# A nanobody at the strand and helix surface of a DUF5655 protein

A lysine stood on a strand of the DUF5655 domain-containing protein from Deltaproteobacteria, a positive charge beside a largely hydrophobic patch. This was the site at which a nanobody was modelled. All structures and binding outcomes here were in silico predictions, and none was measured.

Target sequence: MFTIDSEYLWLYNHRMRAVSLFGEKRLVTNRNEKDFAVVEIKIWKVPKSEYYQEGRKFSLFLVYLGEVVIGIDNHKPKGPHLHLGNKKVPYDFKDEETLLVDFWDLVRKAGFEP

Starting nanobody: QVQLQESGGGLVQSGGSLRLSCAASRNISDFFAMGWYRQAPGNQRELVASISFIGITNYVDSVKGRFTISRDIAENTVYLQMNSLNPEDTAVYYCKGWDIEGPGGYDYWGKGTQVTVSS

Predicted structure:
Amino acid sequence: MFTIDSEYLWLYNHRMRAVSLFGEKRLVTNRNEKDFAVVEIKIWKVPKSEYYQEGRKFSLFLVYLGEVVIGIDNHKPKGPHLHLGNKKVPYDFKDEETLLVDFWDLVRKAGFEP
Amino acid sequence: QVQLQESGGGLVQSGGSLRLSCAASRNISDFFAMGWYRQAPGNQRELVASISFIGITNYVDSVKGRFTISRDIAENTVYLQMNSLNPEDTAVYYCKGWDIEGPGGYDYWGKGTQVTVSS
């Protein structure tokens, strides 16, 4: 079966052995519950390579009003990076636990409660 | 070096209103978030209100419905409109900016402005 998830499609087309380590999709709100956003998290273990030196493929997004407003991903060719609206900066990946802590901290700072 | 300068504090009677301003020395759209804290004598500094770079606001329960945080990007200024003030709101109010441009991020604080609410 062919998936329209571009991340999964890329892995499949490159014939990589990938194991899902974590996946979550849920609604988050601010304290007064008047603003809503969607969190989507996907973390895969993949063979280490020139393109995935971390041995991981991941995407963590906060989507508000149809826009990705916060993200951490390691899509090729740039390696791990952080999205803050239109701003992109390198992200220092250590492990998936730290990645999740960092992402949820950013979600809170954007004004949403986990 | 970022500078934050608060103004608009003063003495006001219970039930009155004040508007605090926090002028930034650089473009406030570059901050991840900005907020107002307050500290009364003998107490810890506490968050009052915050506004994120995407405009999401949050308030401590004791000020909901009375205080409104806002920003004017063109003026590089964050505001706190304080209505229905009571003596428990008496404190030094501080502006804070969260900048994550560097490793670990940086917090910037203003010097504070005194708000005193008389009964």
């Amino acid at each position: 079966m062919f998936t329209i998830d571009s991340e999964y499609l890329w892995l499949y087309n490159h014939r990589m052995r990938a194991v899902s380590l974590f996946g979550e999709k849920r609604l988050v709100t601010n304290r007064n519950e008047k603003d809503f956003a969607v969190v989507e998290i996907k973390i895969w273990k993949v063979p280490k390579s020139e393109y995935y030196q971390e041995g991981r493929k991941f995407s963590l997004f906060l989507v508000y009003l149809g826009e990705v407003v916060i993200g951490i991903d390691n899509h090729k060719p740039k390696g791990p990076h952080l999205h803050l609206g239109n701003k992109k900066v390198p992200y220092d990946f250590k492990d998936e636990e730290t990645l999740l802590v960092d992402f949820w901290d950013l979600v809170r700072k954007a004004g949403f409660e986990p | 070096q970022v500078q934050l300068q608060e103004s608009g504090g003063g003495l006001v009677q219970s039930g009155g209103s004040l508007r605090l301003s926090c002028a930034a020395s650089r473009n406030i759209s570059d901050f991840f978030a900005m907020g107002w804290y307050r500290q009364a004598p003998g107490n810890q500094r506490e968050l009052v209100a915050s506004i994120s770079f995407i405009g999401i606001t949050n308030y401590v329960d004791s000020v909901k419905g009375r205080f409104t945080i806002s920003r004017d990007i063109a003026e590089n200024t964050v505001y706190l409109q304080m209505n229905s003030l009571n003596p428990e709101d008496t404190a030094v109010y501080y502006c804070k900016g969260w900048d994550i441009e560097g490793p670990g991020g940086y917090d910037y604080w203003g010097k504070g402005t005194q708000v005193t609410v008389s009964s």

Numbering ran sequentially along each chain and followed no antibody scheme. Every mutation was in the nanobody, and each mutant was built from and compared with the working design, the best so far.

## CDR2 and the hydrophobic patch

The first mutant combined p.Ile54Asp and p.Asn58Asp in CDR2. Ile54 had rested against target Tyr64 and Val69, while Asn58 had hydrogen-bonded to the backbone of target Arg31 and Gly111. The pair was expected to reduce affinity. No reliable pose emerged; a charge on a nonpolar surface, or the loss of asparagine's donor group, may have been responsible.

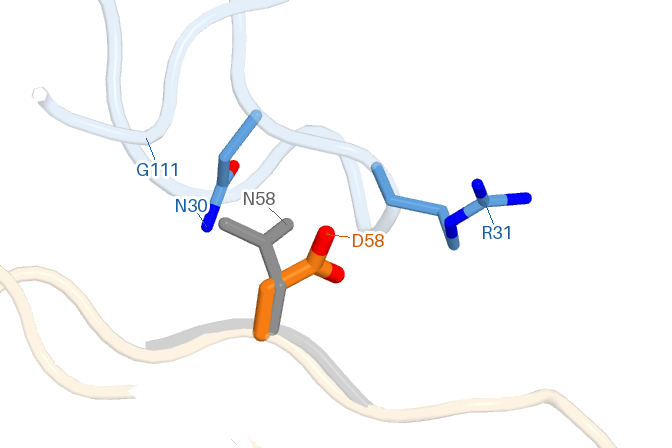
The p.Asn58Asp mutation overlaid on the earlier pose near target Asn30, Arg31 and Gly111, with the old side chain gray, the new one orange and the target blue. Throughout, dashed lines are the polar contacts of just the one model drawn; the text counts only contacts that most of the models share.

Next, p.Ile54Lys accompanied p.Phe32Leu. In CDR1, Phe32 had spanned target Ile70, Leu84, Leu106, Lys109 and Ala110. A reduction in affinity was expected, and the binder's placement became uncertain. Leucine may have underfilled the patch, or lysine may have suited the surface at target Val69 poorly.

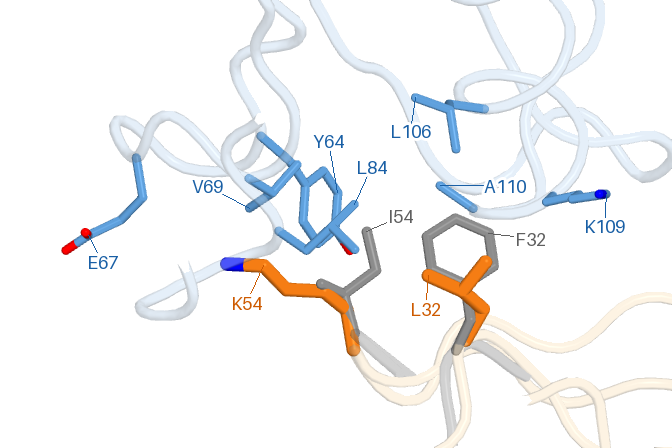
The p.Phe32Leu and p.Ile54Lys mutations overlaid on the earlier pose near target Val69, Leu84 and Leu106.

The mutations p.Phe53Ala and p.Ile100Leu altered two residues that met target Leu84, with Phe53 also reaching target Ile70. This mutant was expected to have reduced affinity. It gave no dependable pose, and removing the ring seemed a likelier cause than the conservative CDR3 exchange.

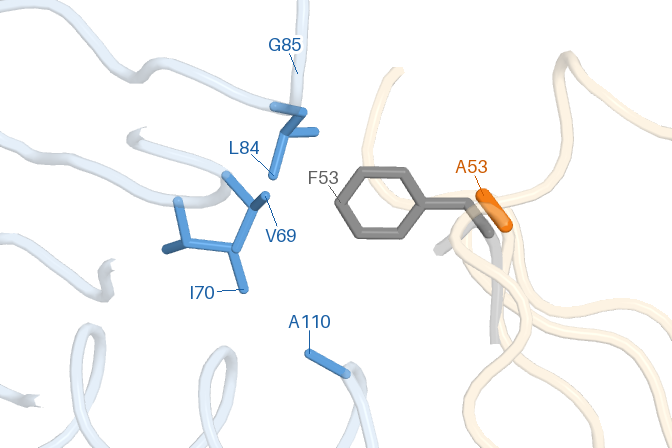
The p.Phe53Ala mutation overlaid on the earlier pose beside target Ile70 and Leu84.

The same ring was replaced alone in p.Phe53Pro. Affinity was expected to fall, and the complex could not be placed with confidence. As with alanine, lost hydrophobic coverage was a plausible reason, although proline might also have distorted the loop.

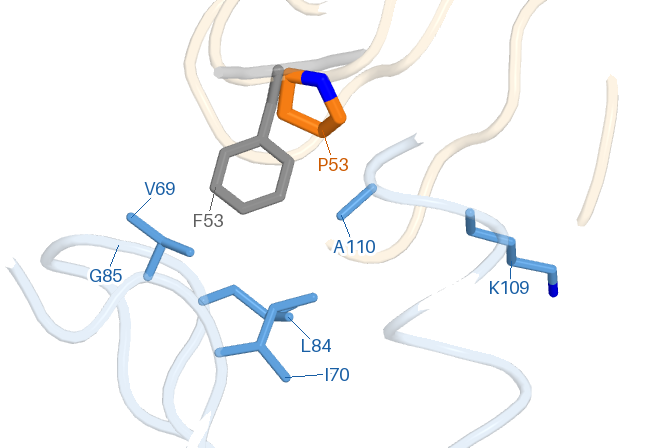
The p.Phe53Pro mutation overlaid on the earlier pose near target Val69, Ile70 and Leu84.

With p.Ile54Arg and p.Asn58Tyr, the residues touching target Val69 and the backbone of target Arg31 changed again. These mutations were expected to reduce affinity and left the pose unresolved. Charge of either sign seemed unwelcome at binder position 54, although it was never tested alone.

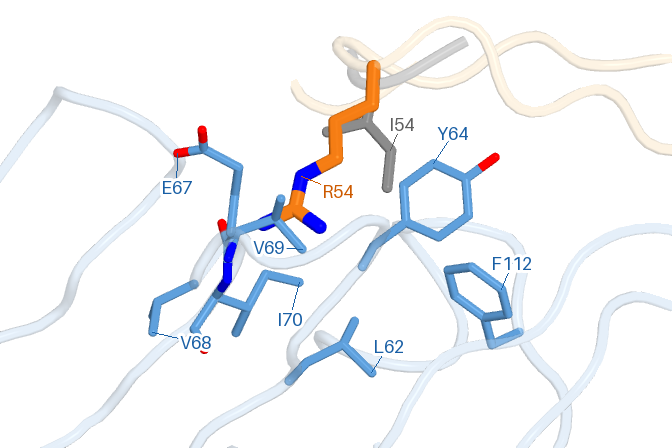
The p.Ile54Arg mutation overlaid on the earlier pose near target Tyr64, Val69 and Phe112.

## The target's asparagine loop

Another mutant paired p.Ala33Leu with p.Thr57Trp. Ala33 had grazed target Lys109, and the backbone of Thr57 had hydrogen-bonded to target Asn30. The combination was expected to enhance affinity greatly, and it became the working design.

Leu33 still only brushed the lysine, but Trp57 lay against target Asn32 and formed backbone and side-chain hydrogen bonds with it. Elsewhere, binder Trp98 reached target Leu106 and binder Asp99 formed a salt bridge with target Lys87, while some CDR2 contacts lapsed. The broad indole offered a plausible explanation, though neither mutation was isolated.

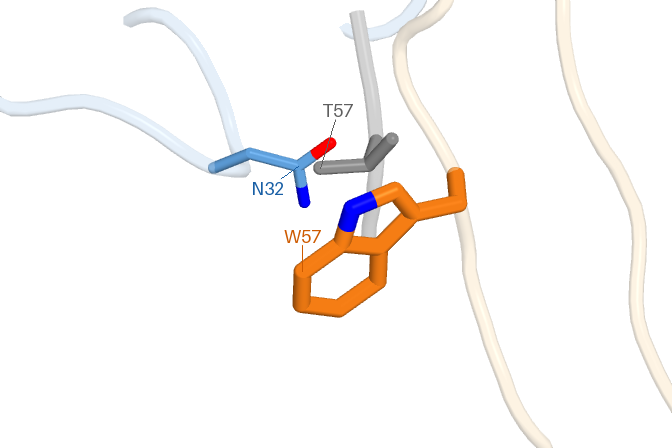
The p.Thr57Trp mutation beside target Asn32.

In p.Ile56Ser with p.Ile100Met, two branched side chains were exchanged. Ile56 had touched target Asn30, Gly111 and Phe112, and Ile100 had met target Leu82, Leu84 and Val89. A large reduction in affinity was expected. Ser56 traded its packing for a hydrogen bond to target Asn32, binder Trp57 lost one to that residue, and Met100 no longer reached target Val89. Thinner packing at either position could have contributed.

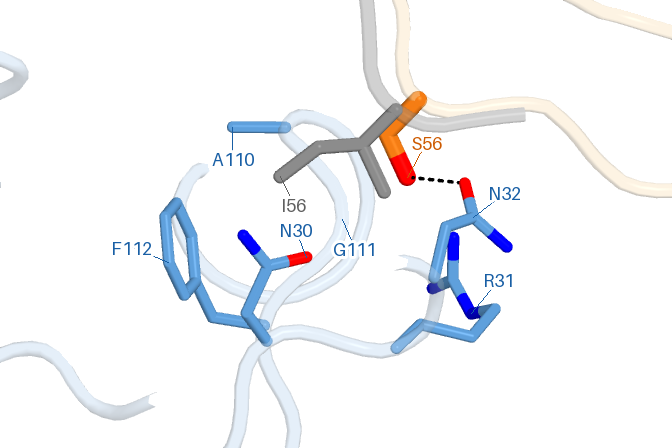
The p.Ile56Ser mutation near target Asn30, Asn32, Gly111 and Phe112.

## The helix and the flanking lysines

The mutations p.Leu33Asn and p.Trp98Phe changed residues at the target's helix, where Leu33 had skimmed Lys109 and Trp98 had covered Leu106. They were expected to reduce affinity sharply. Without a trustworthy pose, contacts could not explain the result.

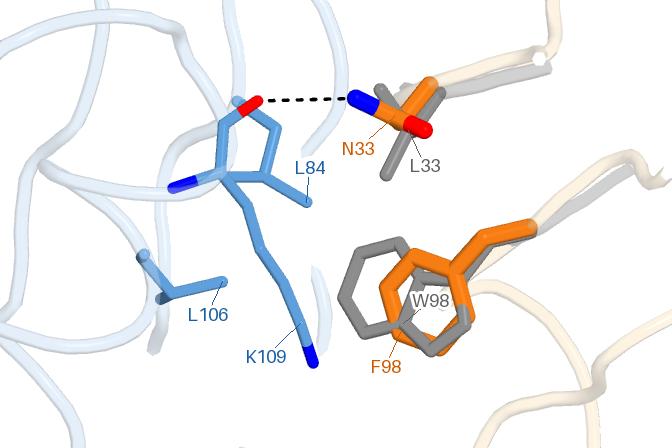
The p.Trp98Phe and p.Leu33Asn mutations near target Leu84, Leu106 and Lys109.

Within CDR1, p.Asp30Asn and p.Phe32Ser altered a residue whose backbone bonded to target Lys87, along with the ring spanning the hydrophobic patch. Expected affinity dropped steeply. The pose shifted, Asn30 touched the lysine without that bond, and Ser32 made only glancing contact with target Leu84. Both the vacated patch and the lost negative charge may have mattered.

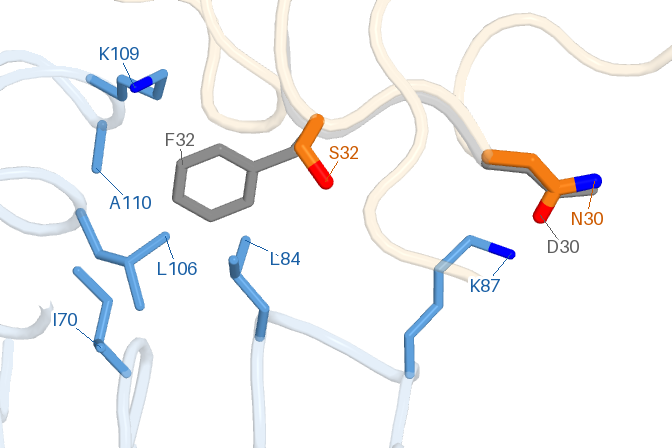
The p.Phe32Ser and p.Asp30Asn mutations near target Leu84, Lys87 and Leu106.

The pair p.Leu33Phe and p.Asp99Gln changed the light contact with target Lys109 and the salt-bridge partner of target Lys87. It was expected to reduce affinity. Phe33 pressed more closely on its lysine, but Gln99 found no stable partner and several CDR2 contacts disappeared. The extra packing apparently did not repay these losses.

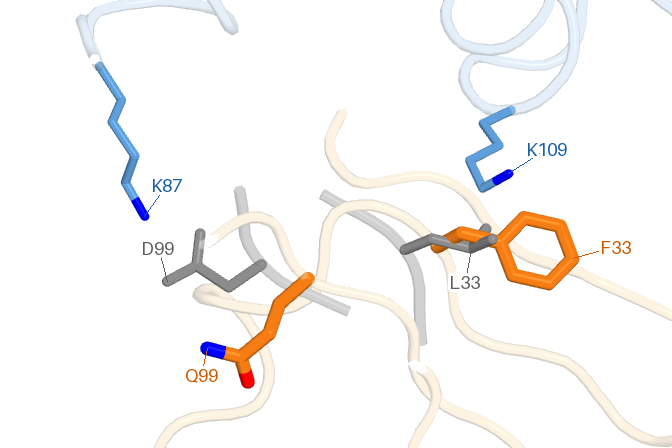
The p.Leu33Phe and p.Asp99Gln mutations with target Lys87 and Lys109.

Nearby, p.Glu101Gln neutralized a residue that had bridged to target Lys87 at the start but had no persistent contact in the working design. Affinity was expected to stay about the same, and the mutation was not kept. Gln101 was equally unengaged, suggesting that this charge had become dispensable.

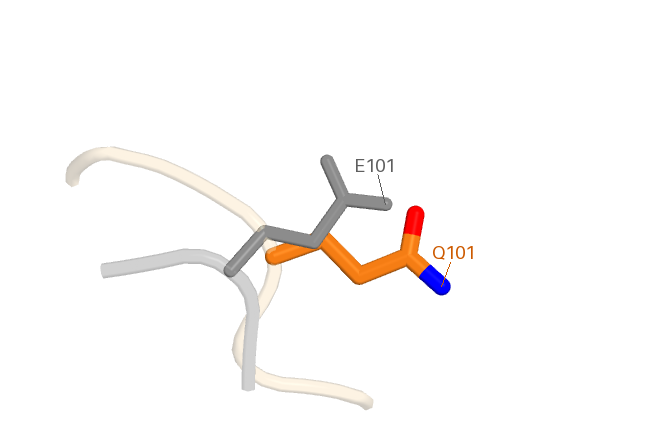
The p.Glu101Gln mutation, with no target residue close enough to be drawn.

## CDR1 and CDR2 along the patch

Larger side chains came with p.Phe53Tyr and p.Ile56Phe. Phe53 had leaned on target Val69, and Ile56 on target Asn30, Gly111 and Phe112. Reduced affinity was expected. Tyr53 additionally reached target Gly85, and Phe56 added target Glu33 and Tyr64. However, binder Trp57 switched a hydrogen bond from target Asn32 to Glu33, and binder Asn58 left target Arg31. The added bulk may have displaced these neighbors.

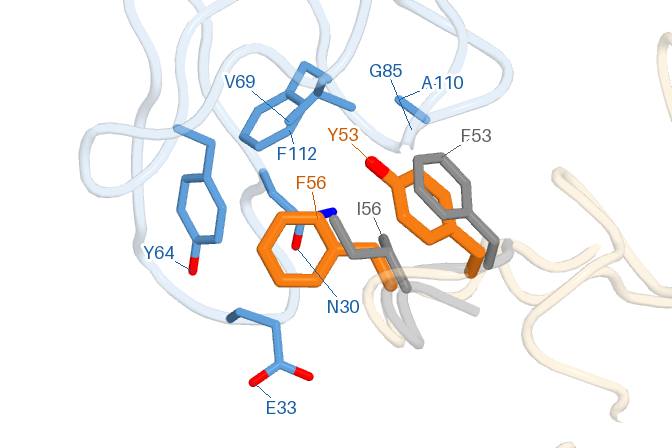
The p.Ile56Phe and p.Phe53Tyr mutations near target Glu33, Tyr64, Val69 and Gly85.

The mutations p.Asp30Gln and p.Phe32Trp revisited the backbone bond to target Lys87 and the ring over target Leu84 and Leu106. This mutant was expected to suffer a large reduction in affinity. Trp32 kept the same partners, whereas Gln30 scarcely met the lysine. Loss of the aspartate's interaction was one possible cause, and an oversized indole was another.

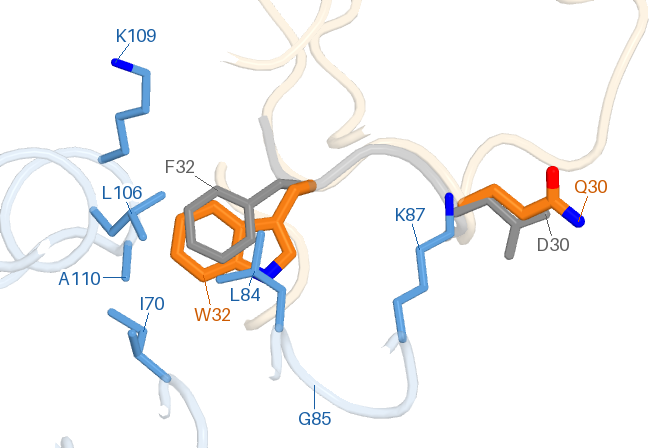
The p.Phe32Trp and p.Asp30Gln mutations near target Leu84, Lys87 and Leu106.

## CDR3 between strand and helix

In CDR3, p.Trp98Glu was combined with p.Gly102Phe. Trp98 had contacted target Leu106, while Gly102 had only skirted target Val89 and Pro90. Together they were expected to enhance affinity, and both entered the working design.

Glu98 formed a salt bridge with target Lys109. Phe102 settled against target Leu82, Tyr91, Asp102 and Leu106, with a main-chain hydrogen bond to target Asp92. The ring probably filled space that glycine had left empty while taking over the leucine contact, but the shares of the two mutations remained unknown.

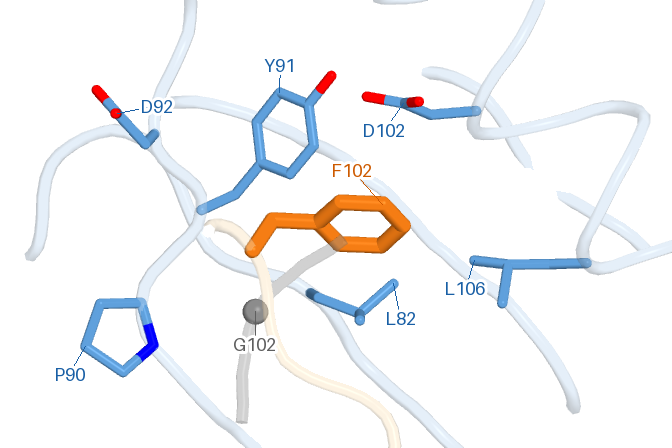
The p.Gly102Phe mutation near target Leu82, Tyr91, Asp92, Asp102 and Leu106.

## The tip of CDR2

On its own, p.Ile56Asn placed an amide where isoleucine had touched target Asn30, Gly111 and Phe112. Little change in affinity was expected, so isoleucine stayed. Asn56 hydrogen-bonded to target Asn30 and the backbone of target Gly111, but binder Trp57 lost a bond to target Asn32 and other packing lapsed. Gains and losses apparently balanced.

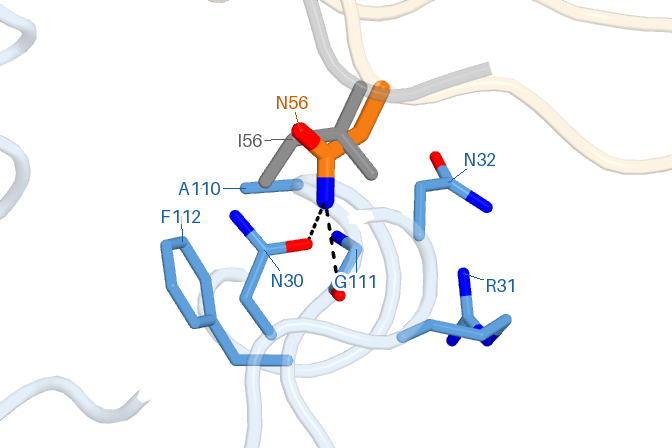
The p.Ile56Asn mutation near target Asn30, Asn32 and Gly111.

The mutation p.Ile54Pro replaced a residue lying against target Val69 and Phe112. It was expected to enhance affinity and was carried forward. Pro54 retained only the valine contact, yet binder Ile56 gained target Ala110, and the backbones of binder Asp30 and Trp57 bonded to target Lys87 and Arg31, respectively. Unlike the charged replacements, proline kept the position nonpolar, and it may have stiffened the loop in a suitable shape.

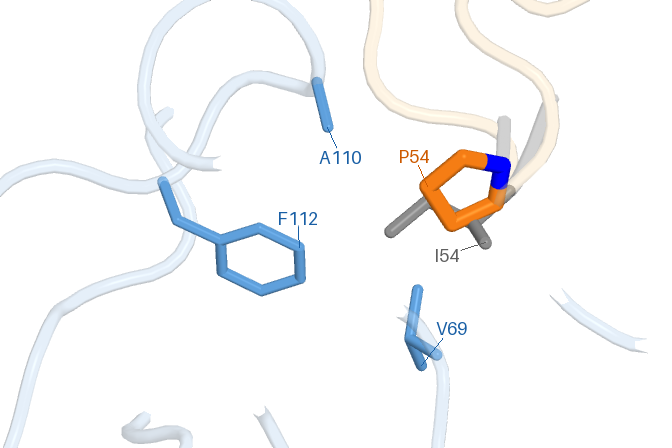
The p.Ile54Pro mutation near target Val69, Ala110 and Phe112.

## The interface as a whole

The best design carried p.Ala33Leu, p.Ile54Pro, p.Thr57Trp, p.Trp98Glu and p.Gly102Phe. Its interface was predicted with confidence, and its expected affinity was greatly enhanced over the start.

Final nanobody: QVQLQESGGGLVQSGGSLRLSCAASRNISDFFLMGWYRQAPGNQRELVASISFPGIWNYVDSVKGRFTISRDIAENTVYLQMNSLNPEDTAVYYCKGEDIEFPGGYDYWGKGTQVTVSS

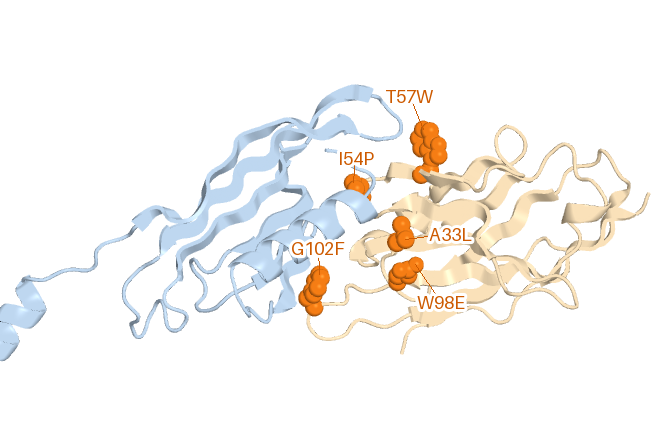
The final complex, with the target pale blue, the binder pale orange and side chains differing from the start as orange spheres.

The predictions favored phenylalanines at binder positions 32, 53 and 102, with Ile100 alongside, to cover the hydrophobic surface around target Val69, Leu82, Leu84 and Leu106. They also favored binder Pro54 at target Val69, Trp57 against target Asn32, and Asp30 and Asp99 near target Lys87. Binder position 56 accepted isoleucine or asparagine, and position 101 needed no charge. Binder Glu98 was less firmly supported, since its salt bridge was absent from the final model.

The predictions argued against shrinking the rings at binder positions 32 and 53, placing charge at 54, adding bulk at 53 and 56 together, or neutralizing the aspartates near target Lys87. Most of this evidence came from paired mutations, so individual preferences remained inferences.